Nanobody mutations at the HypC interface

A tyrosine in a loop of the target, hydrogenase maturation factor HypC, is surrounded by side chains from all three CDRs of the starting nanobody. All structures and binding effects here are computed predictions, with no experimental measurements behind them.

Target sequence: MCLAIPGRITSVSGDDPIMRLGRVDFGGIVKEINLAYVPEARVGDYVLAHVGFALTVIDEAEALRVFGHLEEIARIGAAEAAQ

Starting binder: EVQLVESGGGLVQPGGSLRLSCAASGFTFSSNTSIHWVRRAPGKGEELVARINFLGGYTYYADSVKGRFTISADISKNTAYLQMNSLRVEDTAVYYCARVEPDPSSGNPLAAVYHWGQGTLVTVSS

Predicted complex (target, then binder):
Amino acid sequence: MCLAIPGRITSVSGDDPIMRLGRVDFGGIVKEINLAYVPEARVGDYVLAHVGFALTVIDEAEALRVFGHLEEIARIGAAEAAQ
Amino acid sequence: EVQLVESGGGLVQPGGSLRLSCAASGFTFSSNTSIHWVRRAPGKGEELVARINFLGGYTYYADSVKGRFTISADISKNTAYLQMNSLRVEDTAVYYCARVEPDPSSGNPLAAVYHWGQGTLVTVSS
């Protein structure tokens, strides 16, 4: 099962609109993400990222829903590890 | 040898429809593949028309084509499509298919590979 992580693009580097990298903020942790799959993405957009690549642009409401699901998965995982 | 071959272009009247095909050879579409349709009108730059990311089936359409164009793919036929309905004169362009995915031969895990087709001409005119 693929887990895609939401983040917000804070900067984009490179002039090639197809082969560019973005710095993406994942709730306080910033990572370099390849934006080649999402040539339409711009600074300020939210993206779903997987294994170093952004898969799609999402709106803020969708980003918040995904964050909520990730928090719930973490709670379940922590509870199971404690058993 | 990696190739993308576009077909299905031609002359059509305003309001008409065309379906473009992008047949791939030398590689197989996979969940890591993204297919982009890009067009270039005479005397203009490139415009991203649509793209599909196969991992989640995520699509994007330019505002100029939303509701009129549909991107799809048949992985079993190794072919992507662009269905173009309600065509307008301003849709006249050479349409290119492009493949994007991670570059497995690179030492950089963020590297991507990009391949273009040769293009197919779409002319919308009375």

Numbering runs sequentially along each chain, following no antibody scheme, and that target tyrosine is Tyr37. The starting binder is the first running best.

What is the consequence of binder Leu55 to Ser for target engagement?

Prediction: Probably weaker engagement. This CDR2 leucine rests against target His50 and target Leu55, and with serine the binder cannot be placed reliably. A small polar side chain likely covers that patch poorly. Leucine stays.

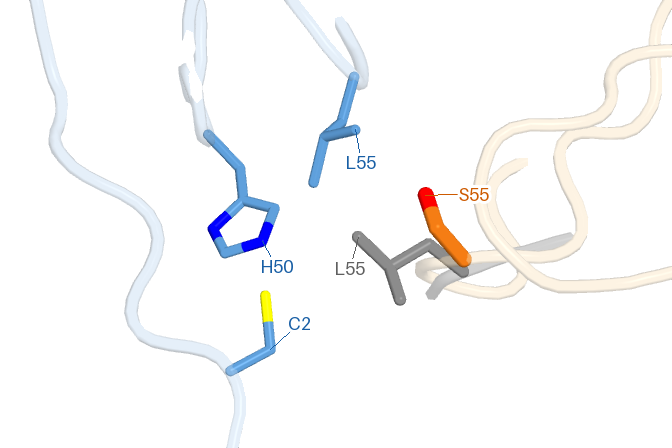
Binder Leu55 to Ser is overlaid on the earlier pose near target His50 and Leu55, with the old side chain gray, the new one orange and target residues blue. Throughout, dashed lines are the polar contacts of just the one model drawn; the text follows the consensus of the predictions, so the two can differ.

Following Tyr114 to Leu, how does the binder compare with the running best?

Prediction: It is expected to bind better. In CDR3, tyrosine touches target Ile18, whereas leucine reaches both Ile18 and Met19, suggesting that a branched aliphatic group fits this hydrophobic loop better. Binder Asn53 loses its packing against target Leu55. The mutation is kept.

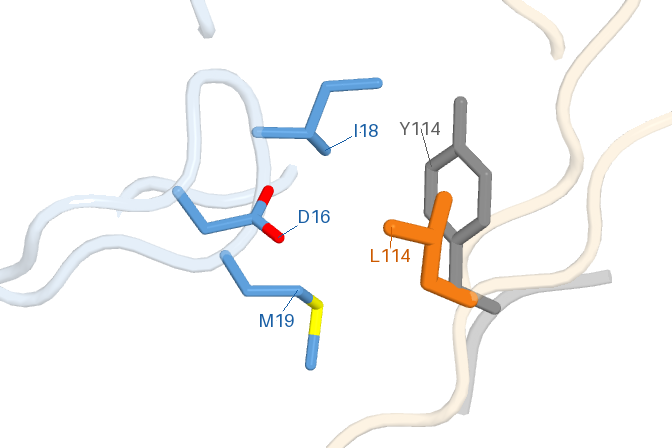
Binder Tyr114 to Leu is shown with target Asp16, Ile18 and Met19.

Would Tyr58 to Phe with Leu110 to Ile leave the binder binding any differently?

Prediction: Yes, more strongly, as modelled. Position 58 in CDR2 still lies against target Leu55 and Thr56. Position 110 in CDR3 still meets target Glu32 and Gly52 and keeps its backbone hydrogen bond to Asn34. These unchanged contacts do not explain the gain or assign it to either mutation. Both are carried forward.

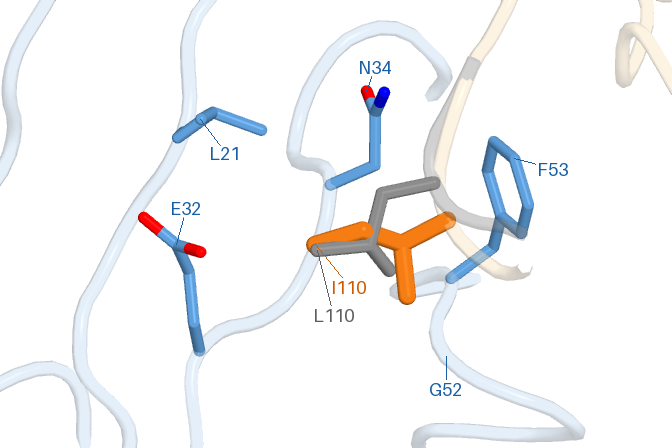
Binder Leu110 to Ile is shown with target Glu32, Asn34 and Gly52.

In what direction, if any, would binder Leu55 to Asp with Ala111 to Val move binding?

Prediction: Sharply downward, with no dependable computed pose. Beforehand, the leucine contacts target Leu55, while Ala111 in CDR3 only grazes target Asn34 and Phe53. A charge beside a hydrophobic residue may be costly, as may extra bulk at 111, but the effects cannot be separated. Neither is kept.

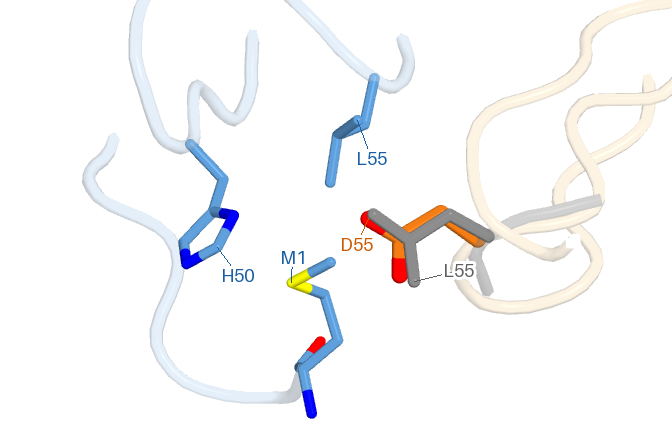
Binder Leu55 to Asp is shown with target Met1, His50 and Leu55.

Is the variant with binder Arg51 to Asn and Leu55 to Val affinity-enhancing, affinity-reducing or neutral?

Prediction: Strongly affinity-reducing, with an uncertain modelled placement. Arg51 in CDR2 forms a salt bridge with target Glu40 and a hydrogen bond to the target Tyr37 backbone. Asparagine lacks its charge and reach, and valine may fall short of target Leu55. Either could matter, and both are dropped.

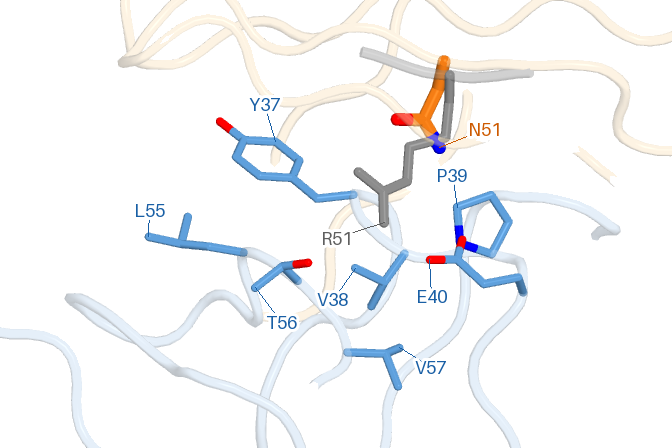
Binder Arg51 to Asn is overlaid on the earlier pose near target Tyr37 and Glu40.

Is there any binding benefit from binder Asn32 to Asp with Arg51 to Lys?

Prediction: None; the pair is a predicted liability. Position 32 in CDR1 retains its backbone hydrogen bond to target Tyr37. Lysine preserves arginine's links to target Tyr37 and Glu40 and adds a hydrogen bond to the target Leu55 backbone, but binder Asn53 loses its bond to the Tyr37 backbone. That loss or the new negative charge might be responsible. The running best stands.

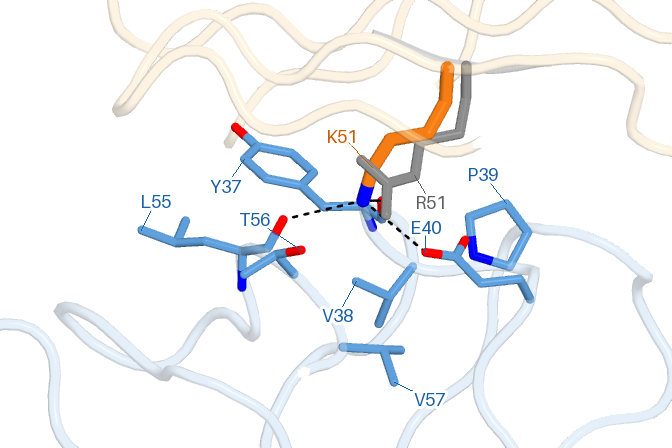
Binder Arg51 to Lys is shown with target Tyr37, Glu40 and Leu55.

What does binder Leu114 to Trp mean for target engagement?

Prediction: Probably much weaker engagement. Leucine sits against target Ile18 and Met19, while the tryptophan variant finds no convincing pose. The indole may be too large for this spot. Leucine stays.

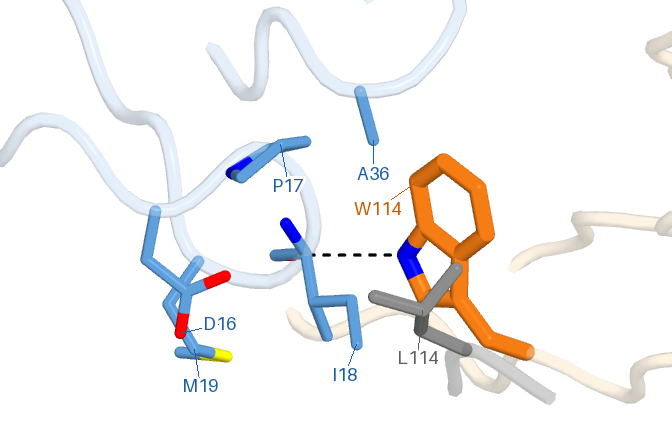
Binder Leu114 to Trp is shown with target Asp16, Ile18 and Met19.

After Asn53 to Leu and Leu114 to Tyr, how does the binder compare with the running best?

Prediction: It is expected to bind worse. Position 53 in CDR2 still touches target Tyr37 but gives up hydrogen bonds to the backbones of target Tyr37 and Leu55. Tyr114 keeps target Ile18 and Met19 and adds a hydrogen bond to Asn34, and binder Ile110 gains target Ile33. However, binder Leu55, Val100 and Ala112 lose contact with target Leu55, Tyr37 and Met19, respectively, suggesting a shifted interface. The pair is discarded.

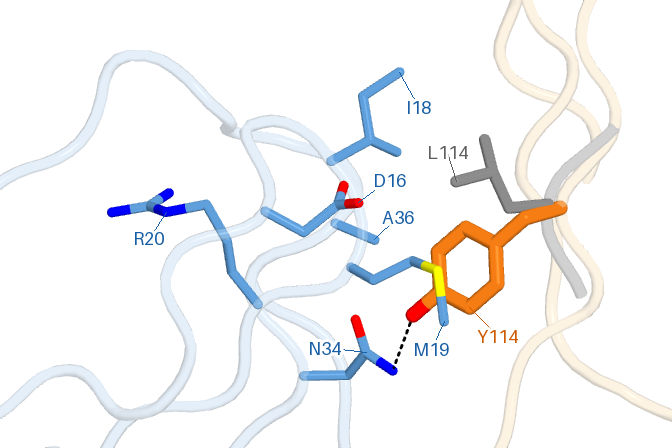
Binder Leu114 to Tyr is shown with target Ile18, Met19 and Asn34.

Would Asn53 to Leu alone leave the binder binding any differently?

Prediction: Yes, more strongly, as computed. Leucine trades the hydrogen bonds to the target backbone for packing against both target Tyr37 and Leu55. Hydrophobic contact appears to be worth more here, which points to Tyr114 as the burden in the previous pair. Leu53 joins the running best.

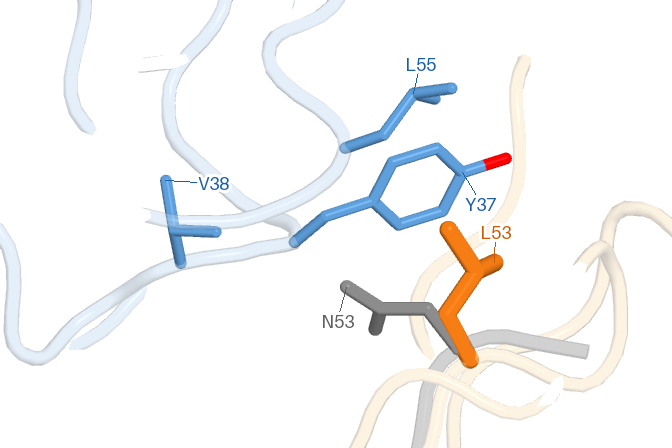
Binder Asn53 to Leu is shown with target Tyr37, Val38 and Leu55.

Which way, if any, would binder Phe58 to Tyr with Leu114 to Phe move binding?

Prediction: Downward, as modelled. Position 58 still meets target Leu55 and Thr56, and position 114 still meets target Ile18 and Met19, so the contacts offer no explanation. A penalty for an aromatic ring at 114 would fit earlier variants, though it is not isolated here. Neither mutation is kept.

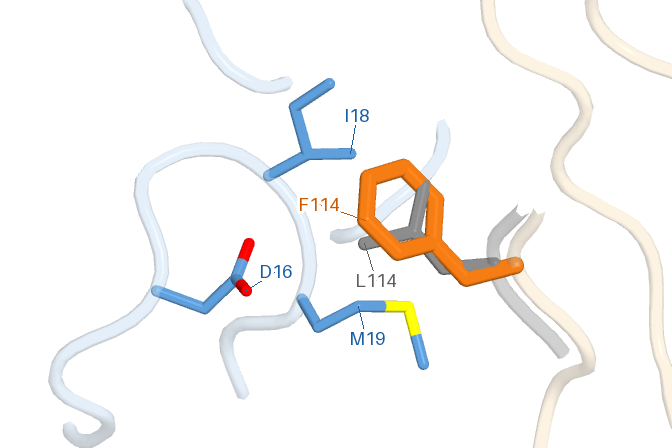
Binder Leu114 to Phe is shown with target Asp16, Ile18 and Met19.

Does binder Ser34 to Arg count as affinity-enhancing, affinity-reducing or neutral?

Prediction: Strongly affinity-reducing, with no trustworthy computed pose. This CDR1 serine lies against target Tyr37, where there is probably little room for a long, charged side chain. Serine stays.

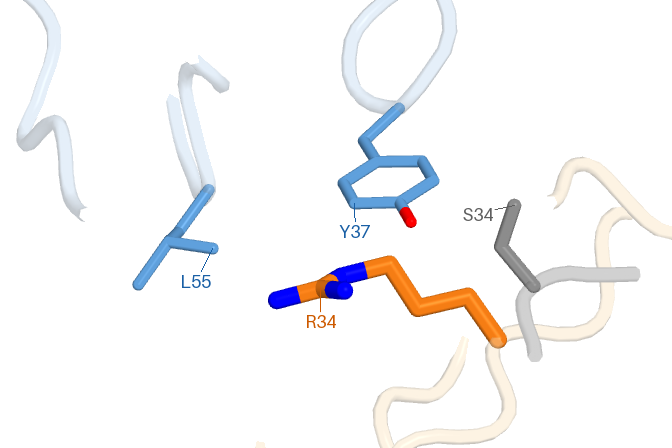
Binder Ser34 to Arg is shown with target Tyr37 and Leu55.

Does binding benefit from binder Ser34 to Ala with Leu114 to Lys?

Prediction: No, the pair is an expected liability. Alanine keeps the contact with target Tyr37, and lysine keeps target Ile18 and Met19 while adding a salt bridge to Asp16. Binder Val100, however, loses target Tyr37. The new ion pair apparently cannot offset the costs, whichever mutation causes them. Both are dropped.

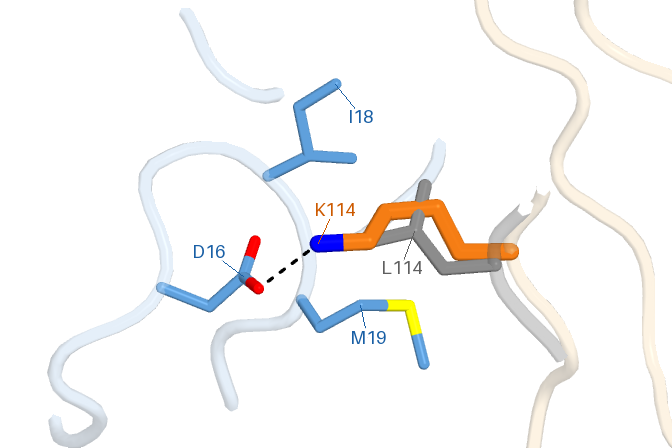
Binder Leu114 to Lys is shown with target Asp16, Ile18 and Met19.

What is the consequence of binder Phe58 to Tyr with Gly107 to Pro for target engagement?

Prediction: Probably stronger engagement. Either ring at 58 lies against target Leu55 and Thr56, and neither residue at 107 makes lasting contact with the target. Proline might stiffen CDR3 in a useful shape, but the contacts do not show why the pair helps, and neither mutation is tested alone. Both are carried forward.

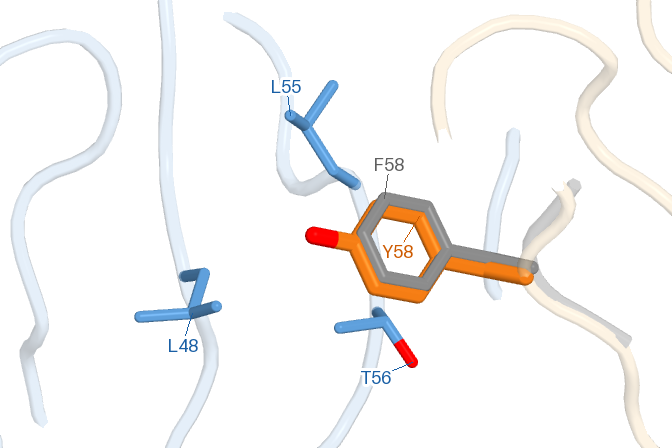
Binder Phe58 to Tyr is shown with target Leu48, Leu55 and Thr56.

Following Leu114 to Tyr alone, how does the binder compare with the running best?

Prediction: It is expected to bind far worse. Tyrosine again keeps target Ile18 and Met19 and adds a hydrogen bond to Asn34. Elsewhere, binder Tyr60 gains target Pro39 and binder Val100 gains target Ile18. But binder His36 loses target Tyr37 and Pro39, binder Leu48 loses target Glu40, and binder Glu46 approaches the like-charged target Asp16. The ring seems to disturb how the whole nanobody sits. Leucine stays.

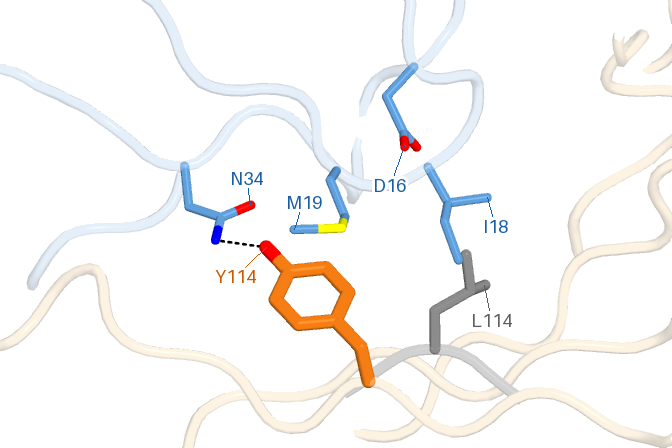
Binder Leu114 to Tyr is shown with target Asp16, Ile18, Met19 and Asn34.

Would Val100 to Thr with Pro102 to Ser leave the binder binding any differently?

Prediction: Yes, more weakly, as modelled. In CDR3, position 100 keeps target Ala36 but loses Tyr37, while position 102 still touches target Phe53. Hydroxyl groups may suit this nonpolar surface poorly, and removing proline may loosen the loop. Neither mutation is kept.

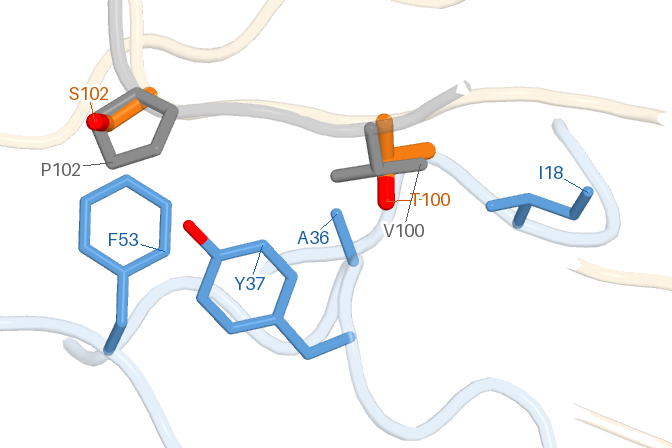
Binder Val100 to Thr and Pro102 to Ser are shown with target Ala36, Tyr37 and Phe53.

In what direction, if any, would binder Tyr58 to Val move binding?

Prediction: Steeply downward, as computed. Valine only brushes target Leu55 and Thr56, where tyrosine packs, and binder Val100 loses target Tyr37. Position 58 seems to need the reach of a ring. Tyrosine stays.

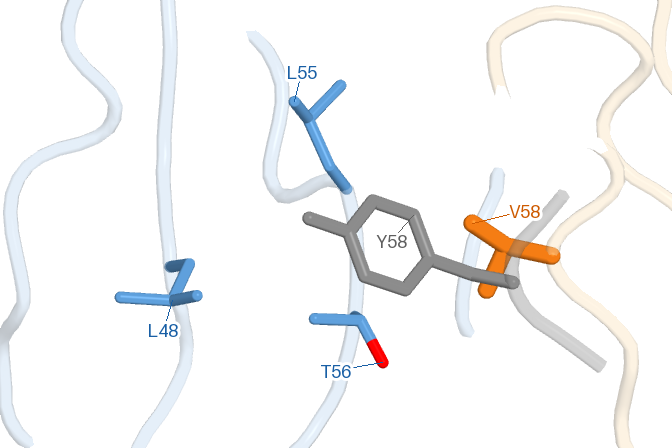
Binder Tyr58 to Val is shown with target Leu48, Leu55 and Thr56.

The best design overall carries Asn53 to Leu, Gly107 to Pro, Leu110 to Ile and Tyr114 to Leu, with position 58 back at its original tyrosine. It is predicted to bind far better than the starting binder, through a confidently modelled interface.

Final binder: EVQLVESGGGLVQPGGSLRLSCAASGFTFSSNTSIHWVRRAPGKGEELVARILFLGGYTYYADSVKGRFTISADISKNTAYLQMNSLRVEDTAVYYCARVEPDPSSPNPIAAVLHWGQGTLVTVSS

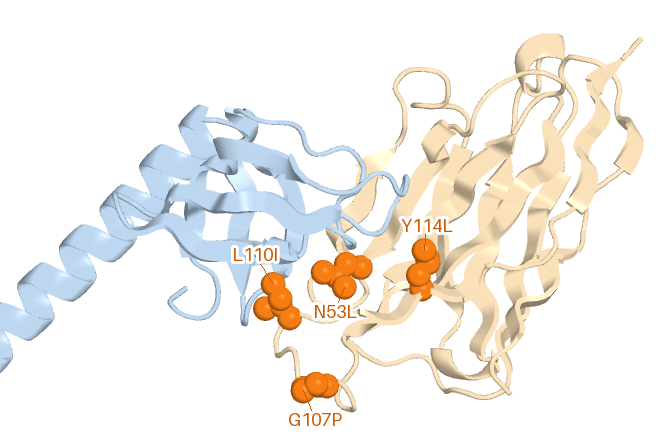
The final complex is shown with the target pale blue, the binder pale orange and side chains that differ from the start as orange spheres.

The predictions favor a binder that surrounds target Tyr37 and Leu55 with close, largely nonpolar packing: a small residue at binder position 34, leucines at 53 and 55, and an aromatic ring at 58. Binder Val100 and Pro102 extend this surface to target Ala36 and Phe53, and binder Arg51 pairs with target Glu40, although these positions are changed only in pairs. Against target Ile18 and Met19, leucine is the favored residue at binder position 114. Binder Ile110, with its backbone bond to target Asn34, and binder Pro107 each come from a favorable pair, so their individual worth is uncertain.

The predictions disfavor aromatic bulk at 114, arginine at 34, a short side chain at 58 and polar replacements at 55. An added hydrogen bond or salt bridge does not appear to pay when contacts elsewhere are lost with it.